# A nanobody against a MoaF-like protein

The target was a MoaF-like domain-containing protein from Pseudonocardiaceae, possibly a single domain of it.

Target sequence: MAAQLVGKTFAADLGPLQVRCTYESATRMTFVVTSGAGMTADGHTETVDVEIVEIRPQVYLVSWQEADGATVVHVEDLAASTLQSIVTLDGRLHRLTGTIKEI

Its site combined strand residues, including Leu17, Glu66, Leu89 and His94, with loops carrying Gly38 to Asp42, Asp68 and Asp90. The binder was a nanobody, numbered here sequentially along its chain.

Starting design: EVQLVESGGGLVQPGGSLRLSCAASGRTSSLKTAGWYRQAPGKGRELVAGISADGSGTGYADSVKGRFTISRDNAKNTLYLQMNSLRPEDTAVYYCAFAKKDRSYYLEELFDYWGQGTLVTVSS

The predicted pose of the binder on its target:
């Protein structure tokens, strides 16, 4: 189900926020903030337990919880190279959109 | 209760430097993630820089990266912003803020305590 993601690294460009995501397994992903744009520390790194659902070929719904309580949902459309990112923290939802590419 | 008082604002010429301080008093043991925000006349308040509770992680708005440095002295409960190479577009009221929780994000709504602001004017 997650074969196109596992073992690969992706660059997520969400406007000023830029993140590198490495899928270490079908259930583990490590992200590195390469540019936090003030929203988080540059270089901030976390390894998270992910759930990956293939919506259709090349389109994945990926979700995880971060140590500070944030819940993150990504829709990663590898066919269109687009990314929708929803971060919820303290009951507030933040949506970012952008691109995702294998590197 | 926590009270935050900013100082160090003023008038400076382009290319100049200022150092802002934010002294915290009261129940300071609750102070974790901190940040500096600014608001120019007629504009919304925007993040300038954030810093983790222990000072090990920092983040900067792209417009100030390389020119501004956030730091903190937890023994003195004081937050700092060193502003170098100031430009007219840096003119704003600068606010310090602290969160009660250690946060990985520096979003405005996550900060629990706010100072009254200090005016920085960059003008020839």
């Amino acid at each position: 189900m997650a074969a196109q993601l596992v073992g690969k690294t992706f660059a997520a460009d969400l406007g000023p926020l830029q993140v590198r995501c490495t899928y270490e397994s079908a259930t583990r992903m490590t992200f590195v903030v390469t540019s936090g744009a003030g929203m988080t520390a540059d270089g901030h790194t976390e390894t998270v337990d992910v759930e990956i659902v293939e919506i259709r070929p090349q389109v994945y719904l990926v979700s995880w919880q971060e140590a500070d309580g944030a819940t993150v949902v990504h829709v990663e459309d590898l066919a269109a190279s687009t990314l929708q990112s929803i971060v919820t923290l303290d009951g507030r939802l933040h949506r970012l959109t952008g691109t995702i590419k294998e590197i | 209760e926590v009270q935050l008082v900013e100082s160090g604002g003023g008038l400076v010429q382009p290319g100049g430097s200022l150092r802002l301080s934010c002294a915290a008093s009261g129940r300071t043991s609750s102070l974790k993630t901190a940040g500096w925000y600014r608001q120019a006349p007629g504009k919304g308040r925007e993040l300038v820089a954030g810093i983790s509770a222990d000072g090990s992680g920092t983040g900067y708005a792209d417009s100030v990266k390389g020119r501004f440095t956030i730091s903190r002295d937890n023994a003195k409960n004081t937050l700092y912003l060193q502003m170098n190479s100031l430009r007219p577009e840096d003119t704003a009221v600068y606010y310090c803020a602290f969160a009660k929780k250690d946060r990985s994000y520096y979003l405005e709504e996550l900060f629990d305590y706010w100072g009254q602001g200090t005016l920085v004017t960059v003008s020839s």

Every structure and binding effect you will meet was predicted by a model, and none was measured. Each mutant was made from the working design, the best one up to that point.

## Isoleucine in place of Thr33

This CDR1 mutation was predicted to be strongly destabilizing for binding. Thr33 had no steady hold on the target, yet the mutant could not be placed reliably. Contacts did not explain the loss.

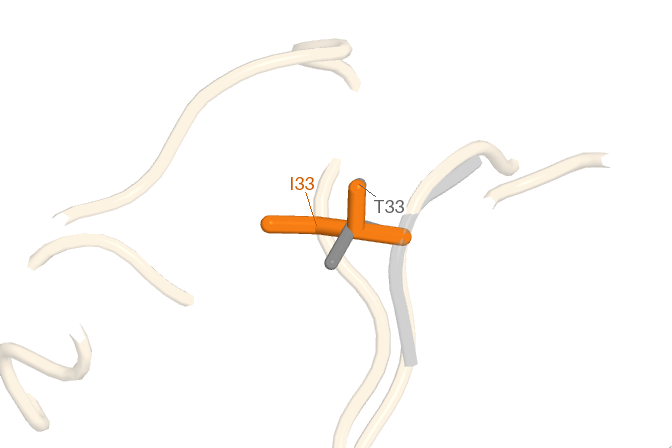
Isoleucine at 33, overlaid on the earlier pose with no target residue nearby; close-ups show old side chains gray, new ones orange and target residues blue. Throughout, dashed lines are the polar contacts of just the one model drawn; the discussion ignores those that don't recur across predictions.

## Arginine in place of Tyr105, methionine in place of Leu110

For this CDR3 pair, the model expected binding to fall. Tyr105 had hydrogen-bonded to target Glu66 and rested against Asp68, while Leu110 lay against target Leu89 and Asp90. The mutant's position was uncertain, so a positive charge near those acids was apparently not enough.

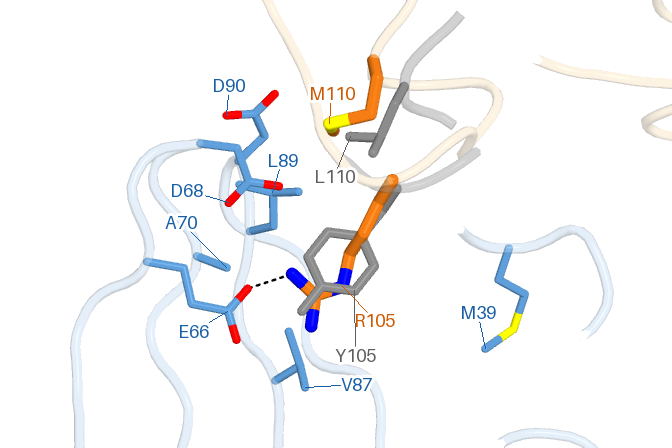
Arg105 and Met110 with target Glu66, Asp68, Leu89 and Asp90.

## Valines in place of Tyr105 and Tyr106

Two rings gave way to valines, and the predicted outcome was a steep decline. Tyr106 had covered target Met39 and Thr40, with a backbone hydrogen bond to Met39. No dependable complex emerged, perhaps because valine was too short to replace either ring.

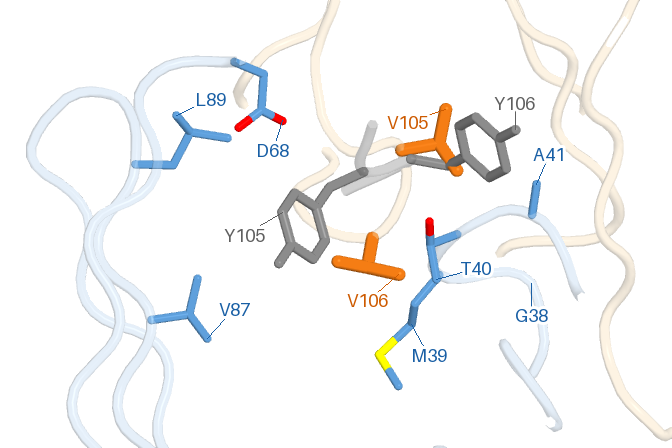
Val105 and Val106, overlaid on the earlier pose, with target Met39, Thr40 and Asp68.

## Serine in place of Asp102, phenylalanine in place of Tyr105

Against the working design, this mutant was computed to bind much worse. Asp102, in CDR3, had only grazed target Asp68, and phenylalanine lacked the hydroxyl for bonding to target Glu66. That bond may have mattered, but the pose was unresolved and neither mutation was tested alone.

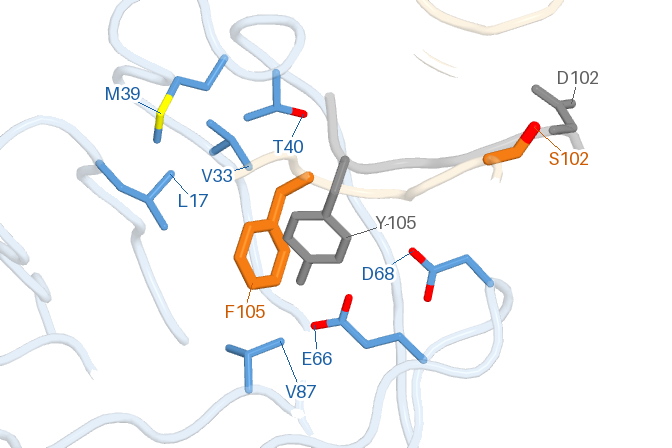
Ser102 and Phe105 with target Met39, Glu66 and Asp68.

## Histidine in place of Gly59, isoleucine in place of Ser104

Applied together, these strongly disfavored predicted binding. Gly59, in CDR2, had skimmed the target loop around Thr40, while Ser104, in CDR3, had backbone hydrogen bonds with target Thr40 and Asp68. The model found no convincing arrangement, possibly because the larger side chains lacked room.

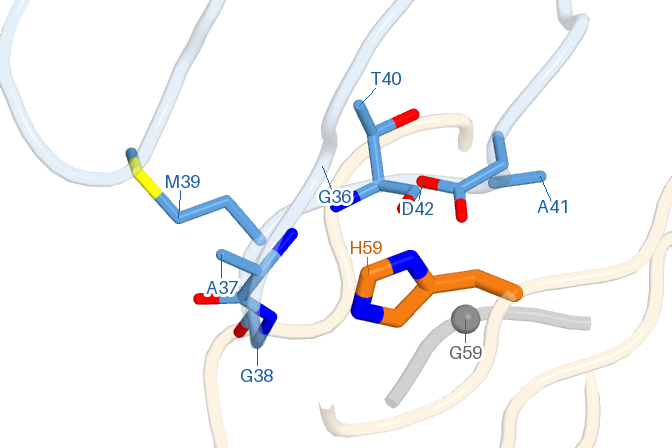
His59 beside the target loop from Gly36 to Asp42.

## Isoleucine in place of Thr58, tryptophan in place of Tyr105

With this pair, affinity was expected to rise. Ile58, in CDR2, lost threonine's backbone hydrogen bond with target Asp42. Trp105, however, kept the bond to target Glu66 and spread across Leu17, Met39, Thr40 and Leu89, and binder Leu107 now reached target Met39.

Tryptophan offers a broad nonpolar face plus a hydrogen-bond donor, which plausibly suited an acid surrounded by hydrophobic residues. Both mutations entered the working design.

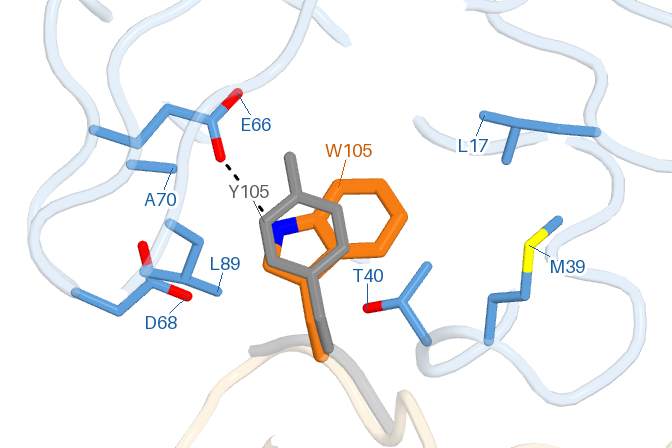
Trp105 among target Leu17, Met39, Thr40, Glu66 and Leu89.

## Tyrosine in place of Gly59, asparagine in place of Ser104

The prediction here was strongly destabilizing, with no trustworthy pose. Gly59 had still bordered the target loop, and Ser104 had also nestled against target His44. Again, crowding at either position was a possible cause.

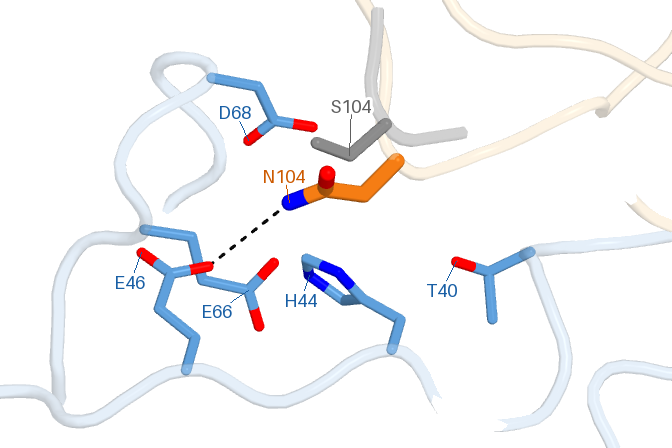
Asn104 with target Thr40, His44 and Asp68.

## Leucine in place of Ile58, threonine in place of Tyr106

For these mutations, the model expected binding to drop sharply and could not settle on a complex. Ile58 had only brushed target Ala41 and Asp42, so losing the ring over target Met39 and Thr40 seemed the likelier cause.

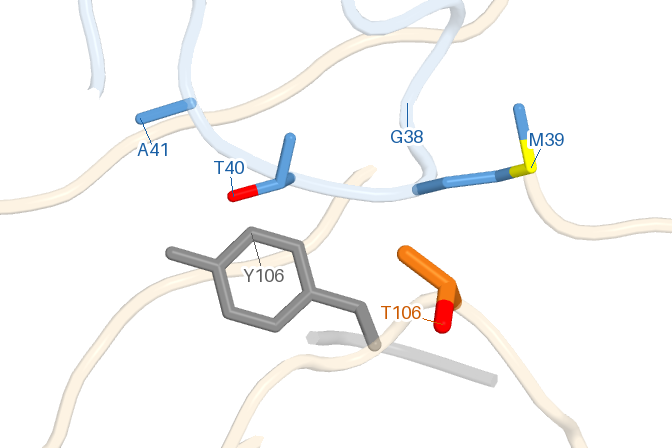
Thr106, overlaid on the earlier pose, with target Gly38 to Ala41.

## Phenylalanines in place of Trp105 and Leu110

Two phenylalanines went in, and computed binding declined greatly. The smaller ring at 105 could not donate a hydrogen bond to target Glu66, and the ring at 110 added bulk beside target Leu89 and Asp90. Without a reliable structure, either remained suspect.

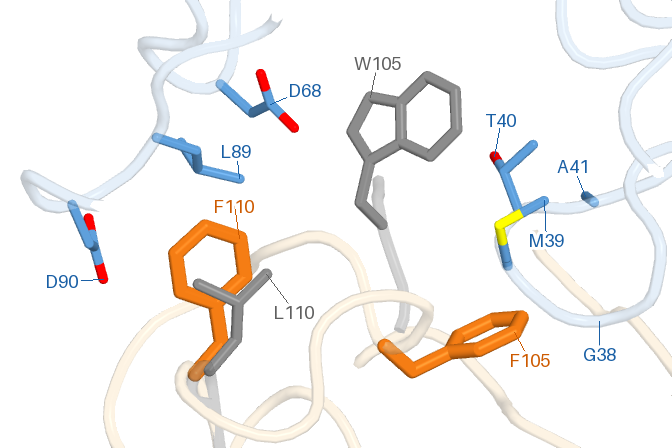
Phe105 and Phe110, overlaid on the earlier pose, with target Met39, Asp68, Leu89 and Asp90.

## Phenylalanine in place of Tyr106, serine in place of Leu110

Compared with the working design, this mutant was computed to bind far better. Phe106 kept the backbone bond and the packing on target Met39 and Thr40, and added Ala41. Ser110 gave up leucine's packing, merely grazing target Leu89.

Elsewhere, binder Ile58 regained the backbone bond with target Asp42, and binder Arg103 and Trp105 gained hydrogen bonds with target Asp68. Trp105 left target Thr40, and Leu107 left target Met39. Shedding bulk may have let CDR3 settle differently, though the credit could not be divided. Both mutations were carried forward.

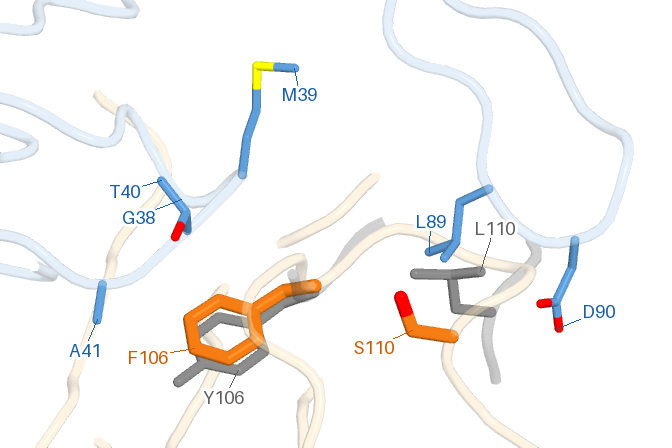
Phe106 and Ser110 with target Met39, Thr40, Ala41 and Leu89.

## Valine in place of Ile58, isoleucine in place of Phe106

These mutations heavily disfavored binding in the model. Val58 lost the backbone bond with target Asp42. Ile106 held target Met39 and Thr40 but not Ala41, and binder Ser104 stopped packing against target Asp68. A branched side chain may have covered this loop less well than a flat ring.

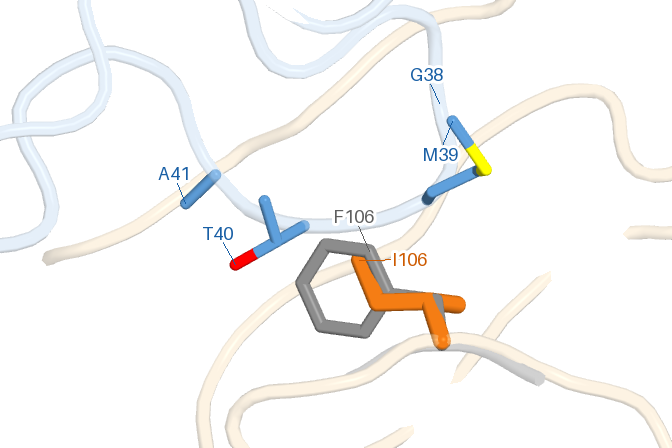
Ile106 beside target Gly38 to Ala41.

## Threonine in place of Ile58, valine in place of Leu107

Once the binder carried these, its predicted affinity fell a long way. Val107, in CDR3, still touched target His94, as leucine had. But Thr58 lacked the backbone bond with target Asp42, and binder Ser104 again lost its packing on target Asp68. Threonine had made that bond in the starting design, so it apparently depended on context.

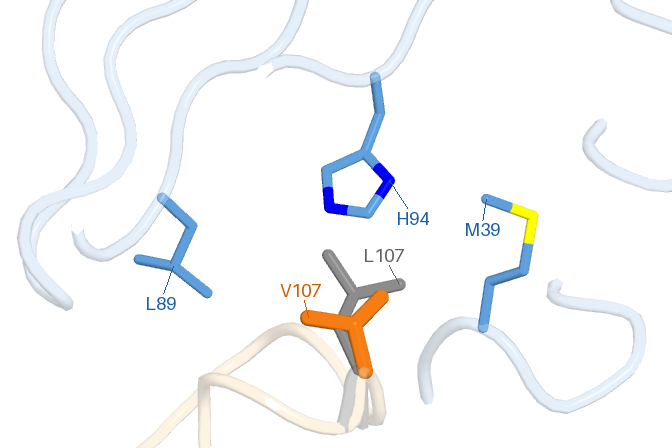
Val107 with target Met39, Leu89 and His94.

## Threonine in place of Ser104, glutamine in place of Phe106

The computed verdict was strongly destabilizing, and the binder's placement was unclear. Ser104 had been hydrogen-bonded with target Thr40, His44 and Asp68, a snug setting where even an extra methyl might intrude. Glutamine also replaced the ring over target Met39 with a flexible polar chain.

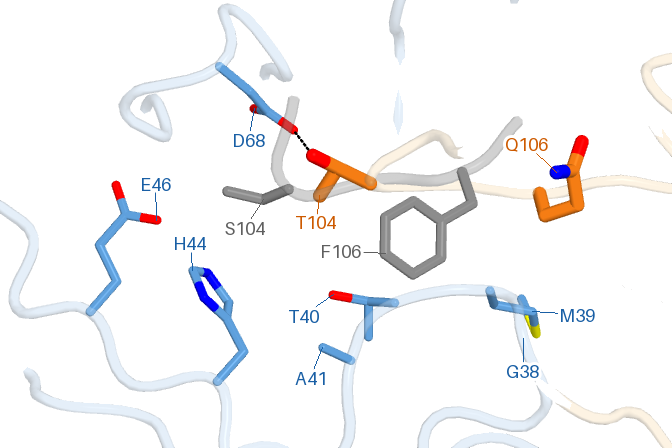
Thr104 and Gln106 with target Met39, Thr40, His44 and Asp68.

## Lysine in place of Arg103, isoleucine in place of Glu109

For this CDR3 pair, the model expected much weaker binding. Lys103 kept the salt bridge to target Asp90 but lost arginine's bond to the Asp68 backbone. Ile109 stayed against target Asp90 and Arg92, but lost glutamate's contact with Leu89 and its hydrogen bond to His94. Binder Trp105 gained packing on target Leu89, apparently too little to offset those polar losses.

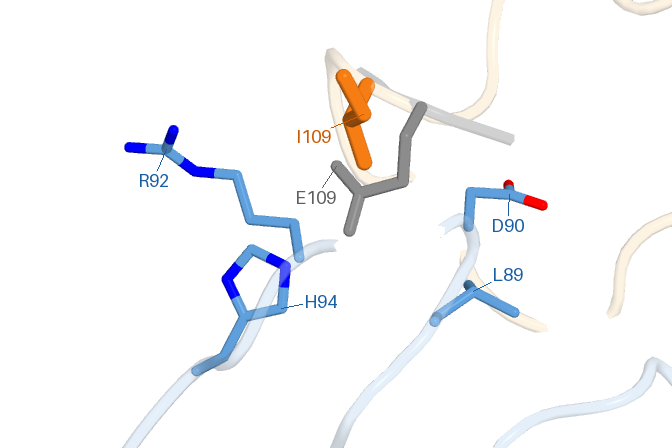
Ile109 with target Leu89, Asp90, Arg92 and His94.

## Asparagine in place of Ser52

A single CDR2 residue changed, and predicted binding improved. Neither side chain held a steady target contact, so the effect was presumably indirect. Binder Arg103 traded its bond with the target Asp68 backbone for a salt bridge, and both it and Trp105 now leaned on that aspartate. Asn52 joined the working design.

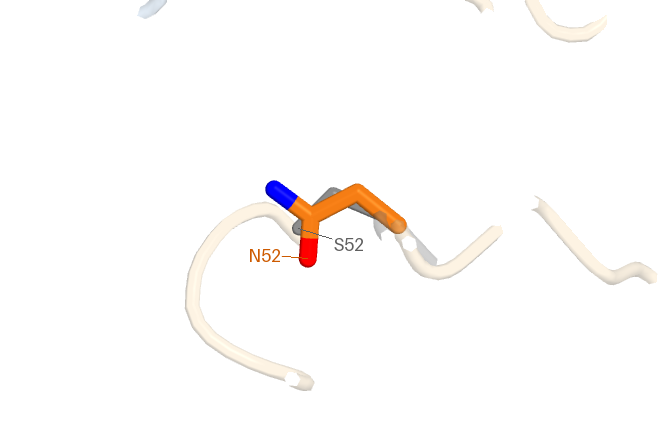
Asn52, with no target residue close enough to be drawn.

## Lysine in place of Arg103

Against the working design, this mutation alone was computed to weaken binding. Arginine had bridged target Asp68 and Asp90 and lain against Leu89, whereas lysine kept only Asp90. Binder Ser104 gained a hydrogen bond to target His44, but it and Trp105 lost packing on Asp68. Arginine's broad guanidinium group probably spanned the acids better than lysine's compact amine.

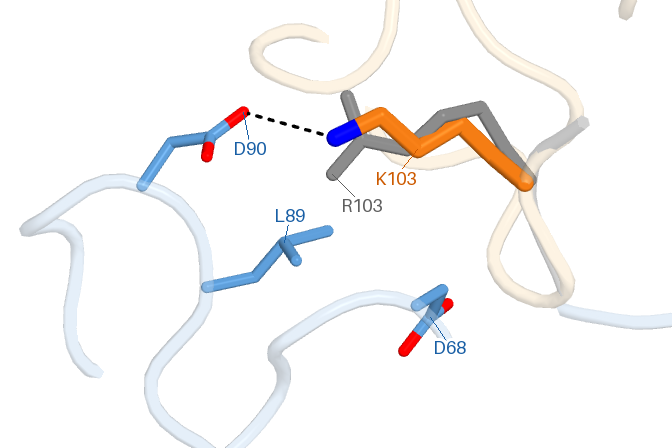
Lys103 with target Asp68, Leu89 and Asp90.

## What this target wanted

The best design carried Asn52, Ile58, Trp105, Phe106 and Ser110. It had a confidently modelled interface and was predicted to bind far better than the start.

Final design: EVQLVESGGGLVQPGGSLRLSCAASGRTSSLKTAGWYRQAPGKGRELVAGINADGSGIGYADSVKGRFTISRDNAKNTLYLQMNSLRPEDTAVYYCAFAKKDRSWFLEESFDYWGQGTLVTVSS

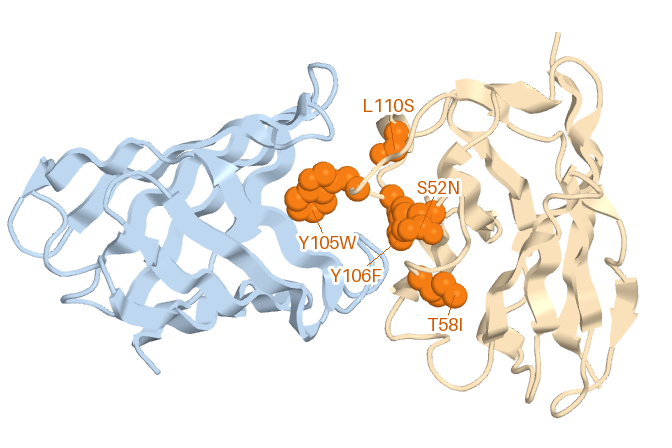
The final complex, target pale blue and binder pale orange, with side chains that differ from the start as orange spheres.

CDR3 carried most of the interface. The predictions favored arginine at 103 between target Asp68 and Asp90, and a small serine at 104 beside target His44. At 105 they favored a large aromatic donor, reaching target Glu66 and its hydrophobic neighbors, and at 106 a nonpolar ring over target Met39 to Ala41. Leu107 and Glu109 held target His94, with Glu109 also forming a salt bridge to target Arg92, while a small residue suited 110.

Outside CDR3, binder Leu47 and Tyr60 held target Gly38, and binder Ile58 and Lys65 held target Asp42. Asparagine was favored at 52 despite making no steady contact.

The predictions argued against isoleucine at 33 and lysine at 103. Less certainly, because these mutations came in pairs, they argued against enlarging Gly59 or Ser104, removing the ring at 106, losing either the ring or the donor at 105, and making 109 nonpolar.